# Fitting a helical minibinder to a tail protein

The target was a tail protein from a bacterial source, possibly a single domain of it. Its binding site was a stretch of beta strands and their adjoining loops, rich in small residues such as glycine, alanine, serine and threonine.

Target sequence: MELKDSAAAPVGTLRVQVFRDGRLIDEFEDKNLIVNGARDAHARLIGGDGGGKIITKIGFGTGSTVASPNDTGLSGAYEKNIGARTYPATGQVRFAWTLATSEANGKAIREFGLICSDGTLYSRKVRGVIEKESDISLSGTWTISF

Starting 70-residue minibinder: DEARERQIAREIEELAAIVKEHIRDGELNHAQFLLDVFKEDFANVSGPLREKHERFVAEIERMLAEARAQ

A model of the two together, with the target as the first chain:
Amino acid sequence: MELKDSAAAPVGTLRVQVFRDGRLIDEFEDKNLIVNGARDAHARLIGGDGGGKIITKIGFGTGSTVASPNDTGLSGAYEKNIGARTYPATGQVRFAWTLATSEANGKAIREFGLICSDGTLYSRKVRGVIEKESDISLSGTWTISF
Amino acid sequence: DEARERQIAREIEELAAIVKEHIRDGELNHAQFLLDVFKEDFANVSGPLREKHERFVAEIERMLAEARAQ
Repeated sequence: MELKDSAAAPVGTLRVQVFRDGRLIDEFEDKNLIVNGARDAHARLIGGDGGGKIITKIGFGTGSTVASPNDTGLSGAYEKNIGARTYPATGQVRFAWTLATSEANGKAIREFGLICSDGTLYSRKVRGVIEKESDISLSGTWTISF
Repeated sequence: DEARERQIAREIEELAAIVKEHIRDGELNHAQFLLDVFKEDFANVSGPLREKHERFVAEIERMLAEARAQ
């Protein structure tokens, strides 16, 4: 018997648009690291014991360490509830989020994270710095594909 | 099938409301980005869901055009 297991681990894709004074100044789309806490979250969710393991927040942190499966949190993060979720394809969930000009000002954002309602880190992306000030706002999506 | 259609209808309504809220708050670039997501994520709905989605897109585009004209 030959079983082809083409089911890769879930893949996270982060898309970000950065605006200064209402003008688009940067846009990127990058894959991210789904960390080991996410594996536990999946197991608990499908086992029926995952009440705190629903992704509800996006975090904007200052840590610059290389992403590792053992990461459990962000550094100095501003956390915000995700405003919307959609299911654009089988096995996909997309989270739509924003960061307003009034939010997180003064933060040197170097990392993004998806965070469960109980604080569990689900995924992390480390990138070049965005100096958040009152003239900067961000919009984006984070898509998890199974 | 009817339950799935009801859920998708709710998802359409919820994202449309968020886009409109950004427009009312003057966050037009955020609203445009979310409108683009709205168009992409529901591109393949059909029947009454497609009609609902198209009505929201038209409404949001009108709101954006009005806000940009000011």

Every structure and outcome here was predicted by computation, and none was measured. A script chose the mutations, building each mutant on the current lead, the best design up to that point.

## The strand face

The first mutant, E11Q+I18N+H30N+L34F, was predicted to outperform the starting design and became the current lead. On binder helix 2, Leu34 had only grazed target Ala96, whereas the broader Phe34 covered target Gly83, Ala96, Trp97 and Thr98. Small target side chains plausibly left room for the ring. Binder Asn30 kept histidine's contact with target Thr98 and added hydrogen bonds to Ser139 and the Leu138 backbone.

On helix 1, Asn18 traded isoleucine's contact with target Ala84 for a hydrogen bond to the Gly83 backbone, while Gln11 lay against target Tyr87 as glutamate had. Elsewhere, binder His22 engaged target Thr98, and binder Glu27 reached target Ala100 and Thr101. All four mutations were carried forward, though none could be credited alone.

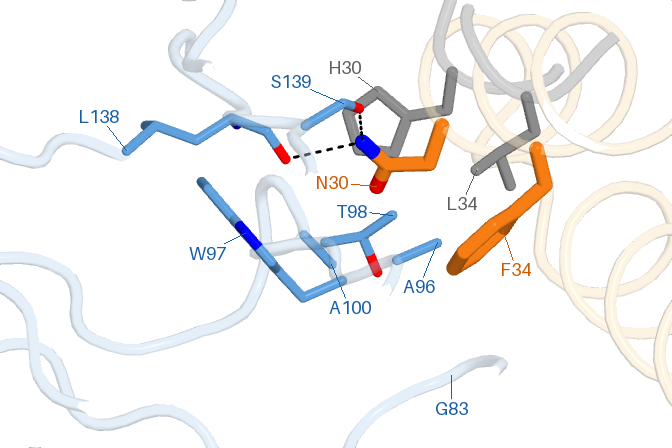
H30N and L34F beside target Gly83, Ala96, Trp97, Thr98, Leu138 and Ser139, with old side chains gray, new ones orange and target residues blue. In every panel, a dashed line is a polar contact in that particular model; the description keeps to bonds found in a majority of the models.

N18D+E27I+D41S appeared in the modelling to impair binding severely. No reliable bound structure emerged, leaving only the lead's contacts to reason from. There, binder Asp41 hydrogen-bonded to target Thr86 and formed a salt bridge with Arg94, which neutral serine cannot do. Isoleucine could not reproduce binder Glu27's hydrogen bonds to target Thr101, and Asp18 lacked asparagine's side-chain donor. Any of these might have mattered.

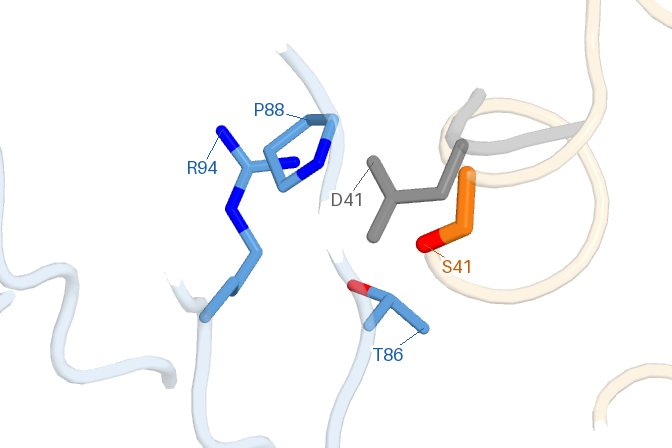
D41S, overlaid on the lead's pose, near target Thr86, Pro88 and Arg94.

E27F+F33L+F34L seemed to hurt predicted binding badly, and its placement on the target was uncertain. It removed the polar group from binder loop position 27 and both neighbouring rings at 33 and 34. In the lead, Phe33 had rested on target Gln17, Ser139, Gly140 and Thr141, so lost packing and lost hydrogen bonds were both plausible causes.

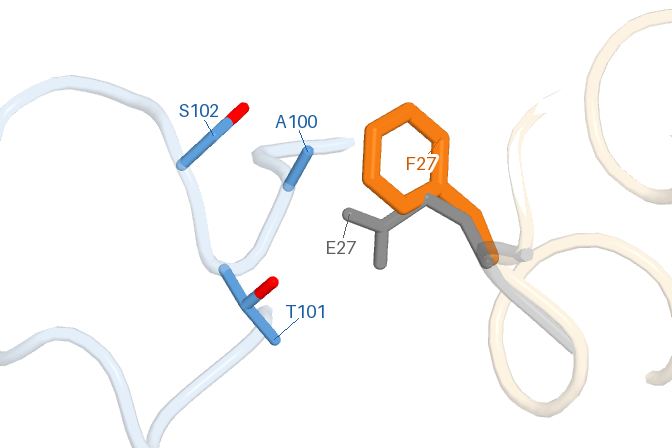
E27F, overlaid on the lead's pose, beside target Ala100, Thr101 and Ser102.

## The rim near target Tyr87 and Phe19

With Q11R, the binder was expected to be a looser partner. Gln11 on helix 1 had leaned against target Tyr87, but the longer, charged arginine only brushed target Arg85 and Thr86. Binder Asn30 also lost its bond to the target Leu138 backbone, and binder Asp41 its packing against target Arg94, suggesting that the cost spread across the interface.

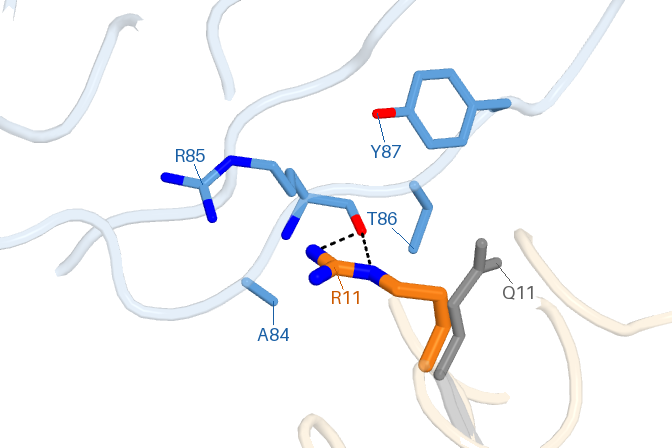
Q11R near target Ala84, Arg85, Thr86 and Tyr87.

The computed grip of the N29Q mutant loosened. Asn29 on binder helix 2 had touched target Phe19, and glutamine, one carbon longer, reached Gly22 as well. However, binder Asp41 again stopped packing against target Arg94, which may have outweighed the local gain.

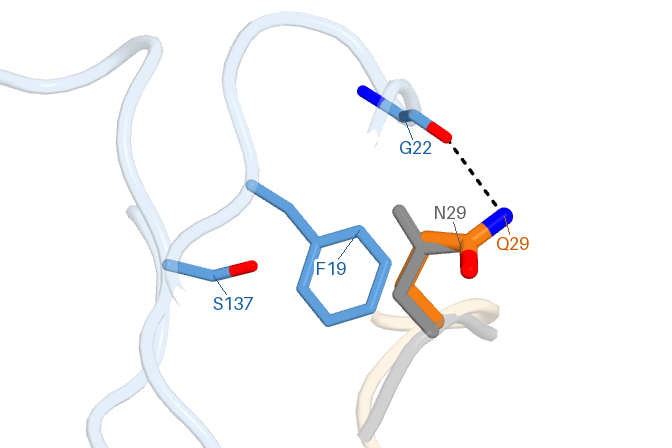
N29Q beside target Phe19, Gly22 and Ser137.

Predicted binding after Q11N+E40V+F42W was about unchanged, so the current lead stayed. The shorter binder Asn11 let go of target Tyr87, Val40 gave up glutamate's salt bridge to target Arg94, and Trp42 lost phenylalanine's contact with target Thr86. Binder Asn30 lost its hydrogen bonds to the target too. New contacts perhaps compensated: binder Gln7 took over at target Tyr87, Asn29 bonded to the target Gly22 backbone, and Phe34 reached target Ala84.

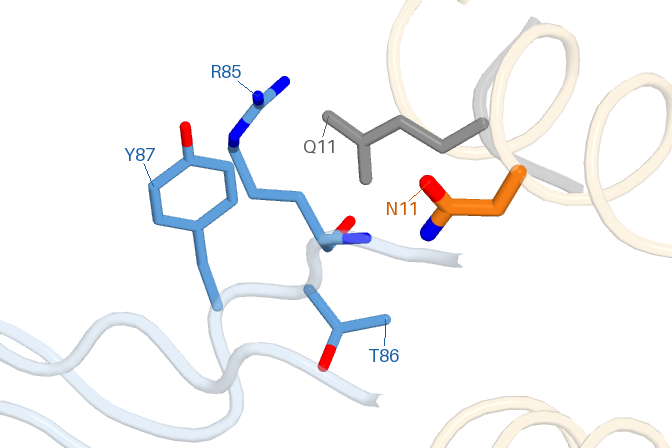
Q11N near target Arg85, Thr86 and Tyr87.

## Along the binder's helices

Q11M+E27I+N29I+N30D was predicted to underperform the current lead by a wide margin, with no dependable structure for the complex. Three polar binder side chains became hydrophobic, including Glu27, the partner of target Thr101. Binder Asp30 also put a negative charge where an amide had bonded to target Leu138 and Ser139, a possible mismatch.

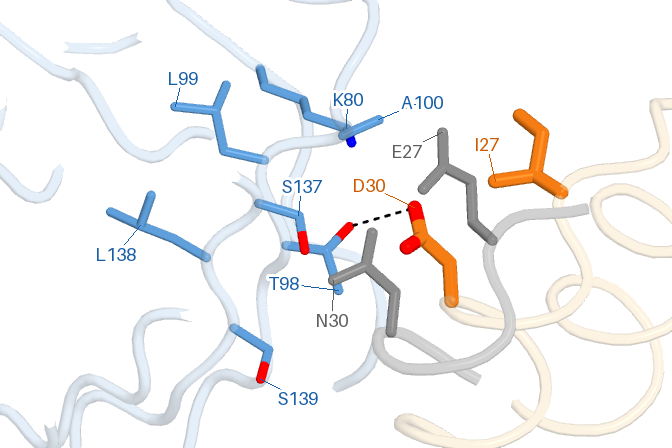
N30D and E27I near target Thr98, Ala100, Leu138 and Ser139.

Modelling Q11E+F33V+D41E+E54D suggested greatly impaired binding, and the binder could not be placed with confidence. Valine offered less surface than binder Phe33, and lengthening Asp41 may have misaligned its carboxylate with target Thr86 and Arg94. Q11E merely restored the starting residue, while Glu54 on helix 3 had made no lasting target contact.

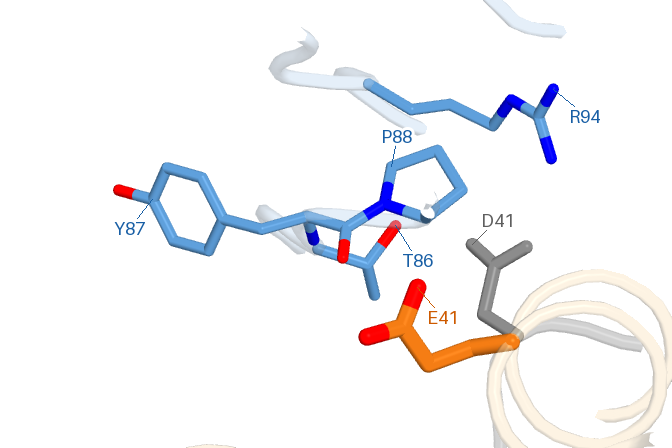
D41E beside target Thr86, Tyr87, Pro88 and Arg94.

F33H+F34W+D41N seemed very harmful to predicted binding and gave no trustworthy complex. Binder Asn41 lacked the charge for a salt bridge to target Arg94, Trp34 may have been too bulky for phenylalanine's place, and His33 brought a smaller, more polar ring. Their effects could not be separated.

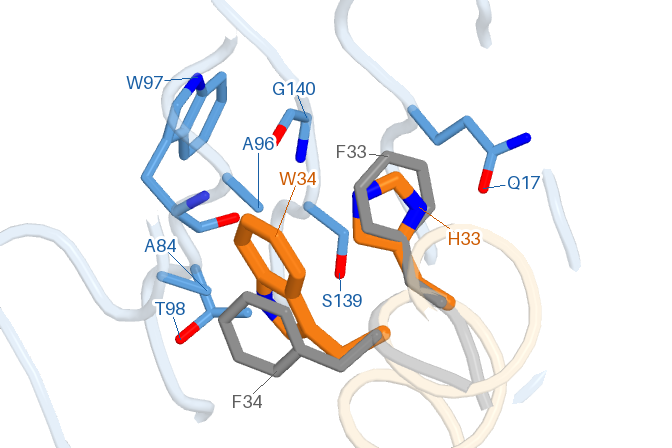
F34W and F33H, overlaid on the lead's pose, near target Ala96, Trp97, Thr98, Ser139 and Gly140.

L15K alone was expected to make the binder a far looser partner. Leu15 on helix 1 had sat against the methyl group of target Ala84. The mutant's position was unresolved, but a likely explanation is that lysine's charge was costly to bury at a nonpolar contact.

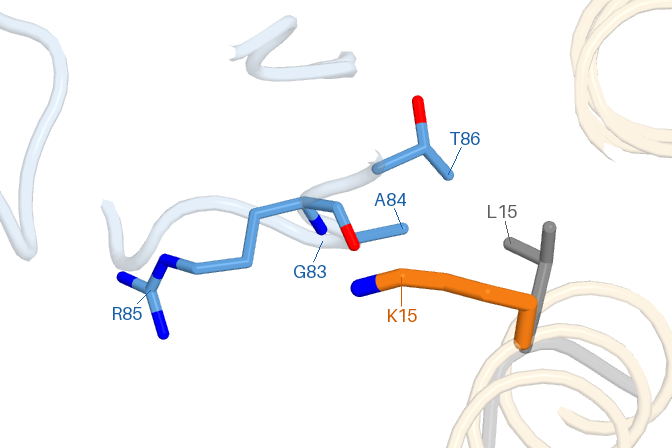
L15K, overlaid on the lead's pose, near target Gly83, Ala84, Arg85 and Thr86.

## The loop facing target Thr101

The modelled grip of the E27N mutant loosened drastically, and no convincing binding mode remained. In the lead, binder Glu27 lay against target Ala100 and hydrogen-bonded to both the backbone and side chain of Thr101. Asparagine is polar too, but probably lacked the reach or charge for that arrangement.

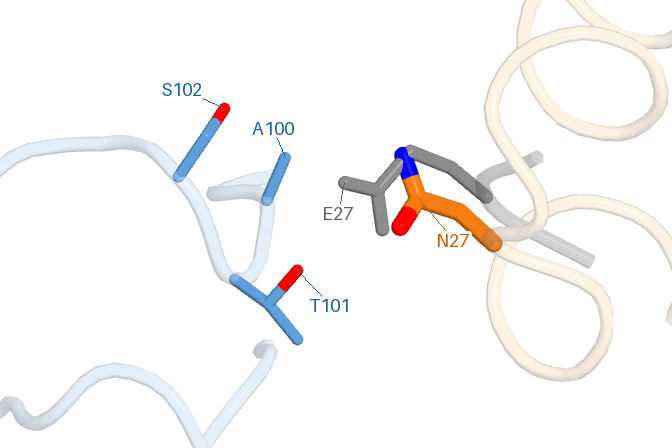
E27N beside target Ala100, Thr101 and Ser102.

Predicted binding after E27W was sharply reduced, again without a reliable complex. Tryptophan has ample size but cannot accept hydrogen bonds as a carboxylate does. Together, these single mutations suggested that the target loop favored glutamate's combination of length and chemistry.

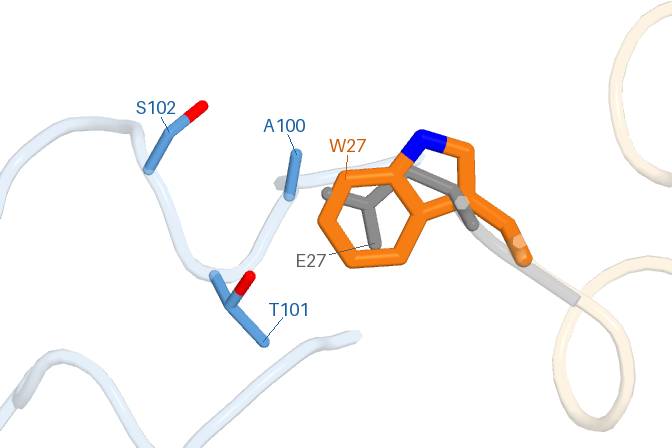
E27W beside target Ala100, Thr101 and Ser102.

N18E+E27D+E40S fell far below the current lead in the predictions, and its bound position was unclear. Binder Asp27 kept the charge on a shorter arm, perhaps too short for target Thr101. Length was not isolated, however, since the mutant also lost the amide facing target Gly83 and an acid facing target Arg94.

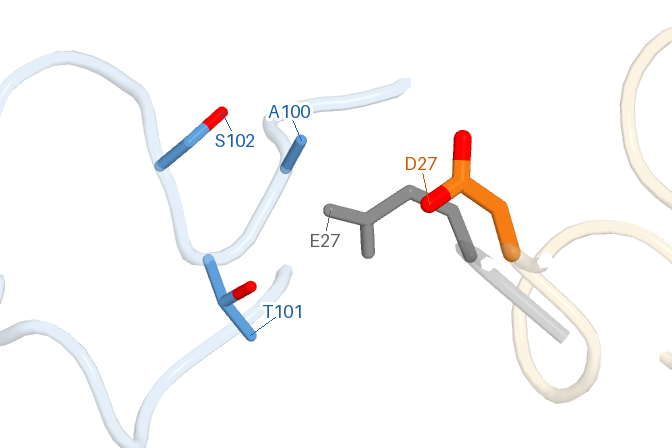
E27D beside target Ala100, Thr101 and Ser102.

## The central strands and the helices above them

H22N+D25A+F33N appeared to enhance modelled binding and became the current lead. Binder Phe33 had only packed against the strands. Asn33 gave up target Gln17 and Thr141, stayed against Ser139 and Gly140, and hydrogen-bonded to the backbones of Trp97 and Gly140. An amide both donates and accepts hydrogen bonds, which may suit accessible strand backbone.

On binder helix 1, Asn22 lost histidine's bond to target Thr98, and position 25 made no persistent contact before or after. Binder Glu14 gained contact with target Ala84 and Asn29 bonded to the target Gly22 backbone, while Asn30 lost its hydrogen bonds to the target and Phe34 left target Trp97. The gain belonged to the three mutations as a set.

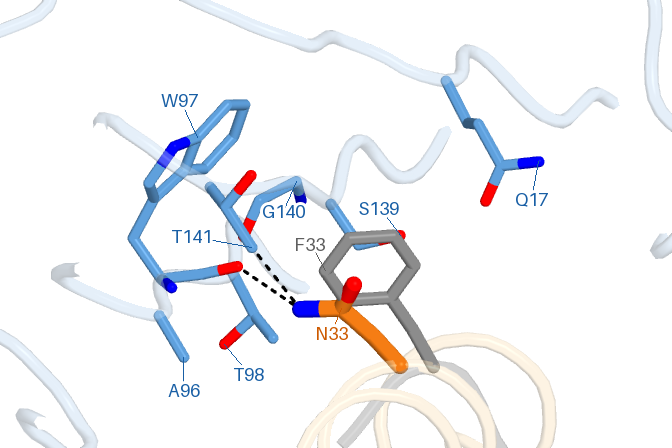
F33N among target Gln17, Trp97, Ser139, Gly140 and Thr141.

Q7E+L15E+D41E seemed to damage predicted binding heavily, leaving no credible structure to inspect. Binder Gln7 had only skimmed target Tyr87, so the other mutations were likelier causes. Glu15 placed a charge where leucine had met target Ala84, and Glu41 lengthened a side chain already fitted to target Thr86 and Arg94.

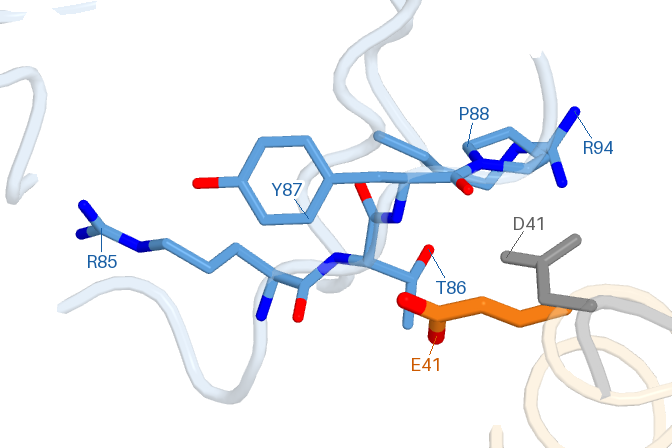
D41E, overlaid on the lead's pose, near target Thr86, Pro88 and Arg94.

F38M was expected to make the binder a tighter partner, and it was kept. Neither phenylalanine nor methionine at this helix 2 position touched the target consistently, so the contacts did not explain the result. The flexible methionine might have eased packing within the binder.

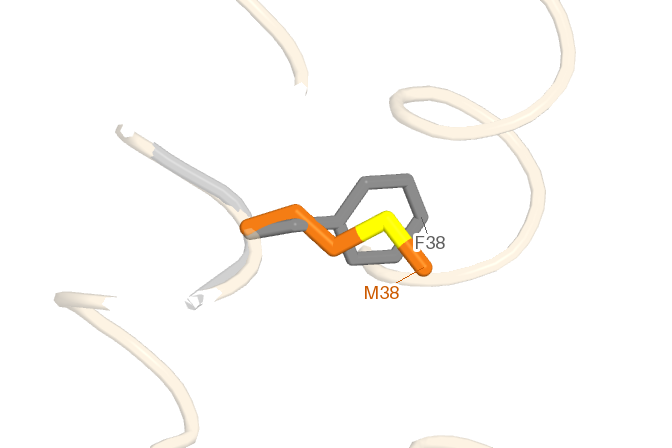
F38M, with no target residue close enough to be drawn.

## What the target wants

The best design overall carried E11Q+I18N+H22N+D25A+H30N+F33N+L34F+F38M. It was predicted to be far better than the start, with a confidently modelled interface.

Final sequence: DEARERQIARQIEELAANVKENIRAGELNNAQNFLDVMKEDFANVSGPLREKHERFVAEIERMLAEARAQ

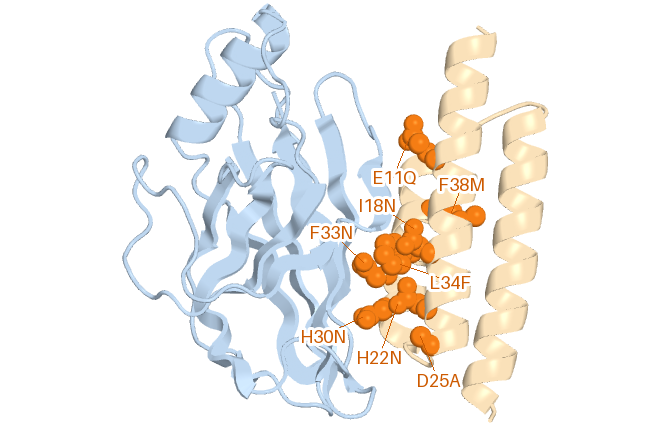
The final complex, with the target pale blue, the binder pale orange and side chains that differ from the start as orange spheres.

The predictions most clearly favor glutamate at binder position 27, to hydrogen-bond with target Thr101, and a nonpolar leucine at 15, against target Ala84. Single mutations in the binder also favor glutamine over arginine at 11, asparagine over glutamine at 29, and methionine over phenylalanine at 38.

On the less direct evidence of combined mutations, they favor binder Phe34 over the target's small strand residues, Asp41 beside target Thr86 and Arg94, and asparagines at binder positions 18 and 33 to bond with target backbone. The contacts of binder Glu40 and Phe42, and the hydrogen bonds of Asn30, look more negotiable. The predictions argue against charging position 15, replacing Glu27, or assuming that aspartate and glutamate are interchangeable.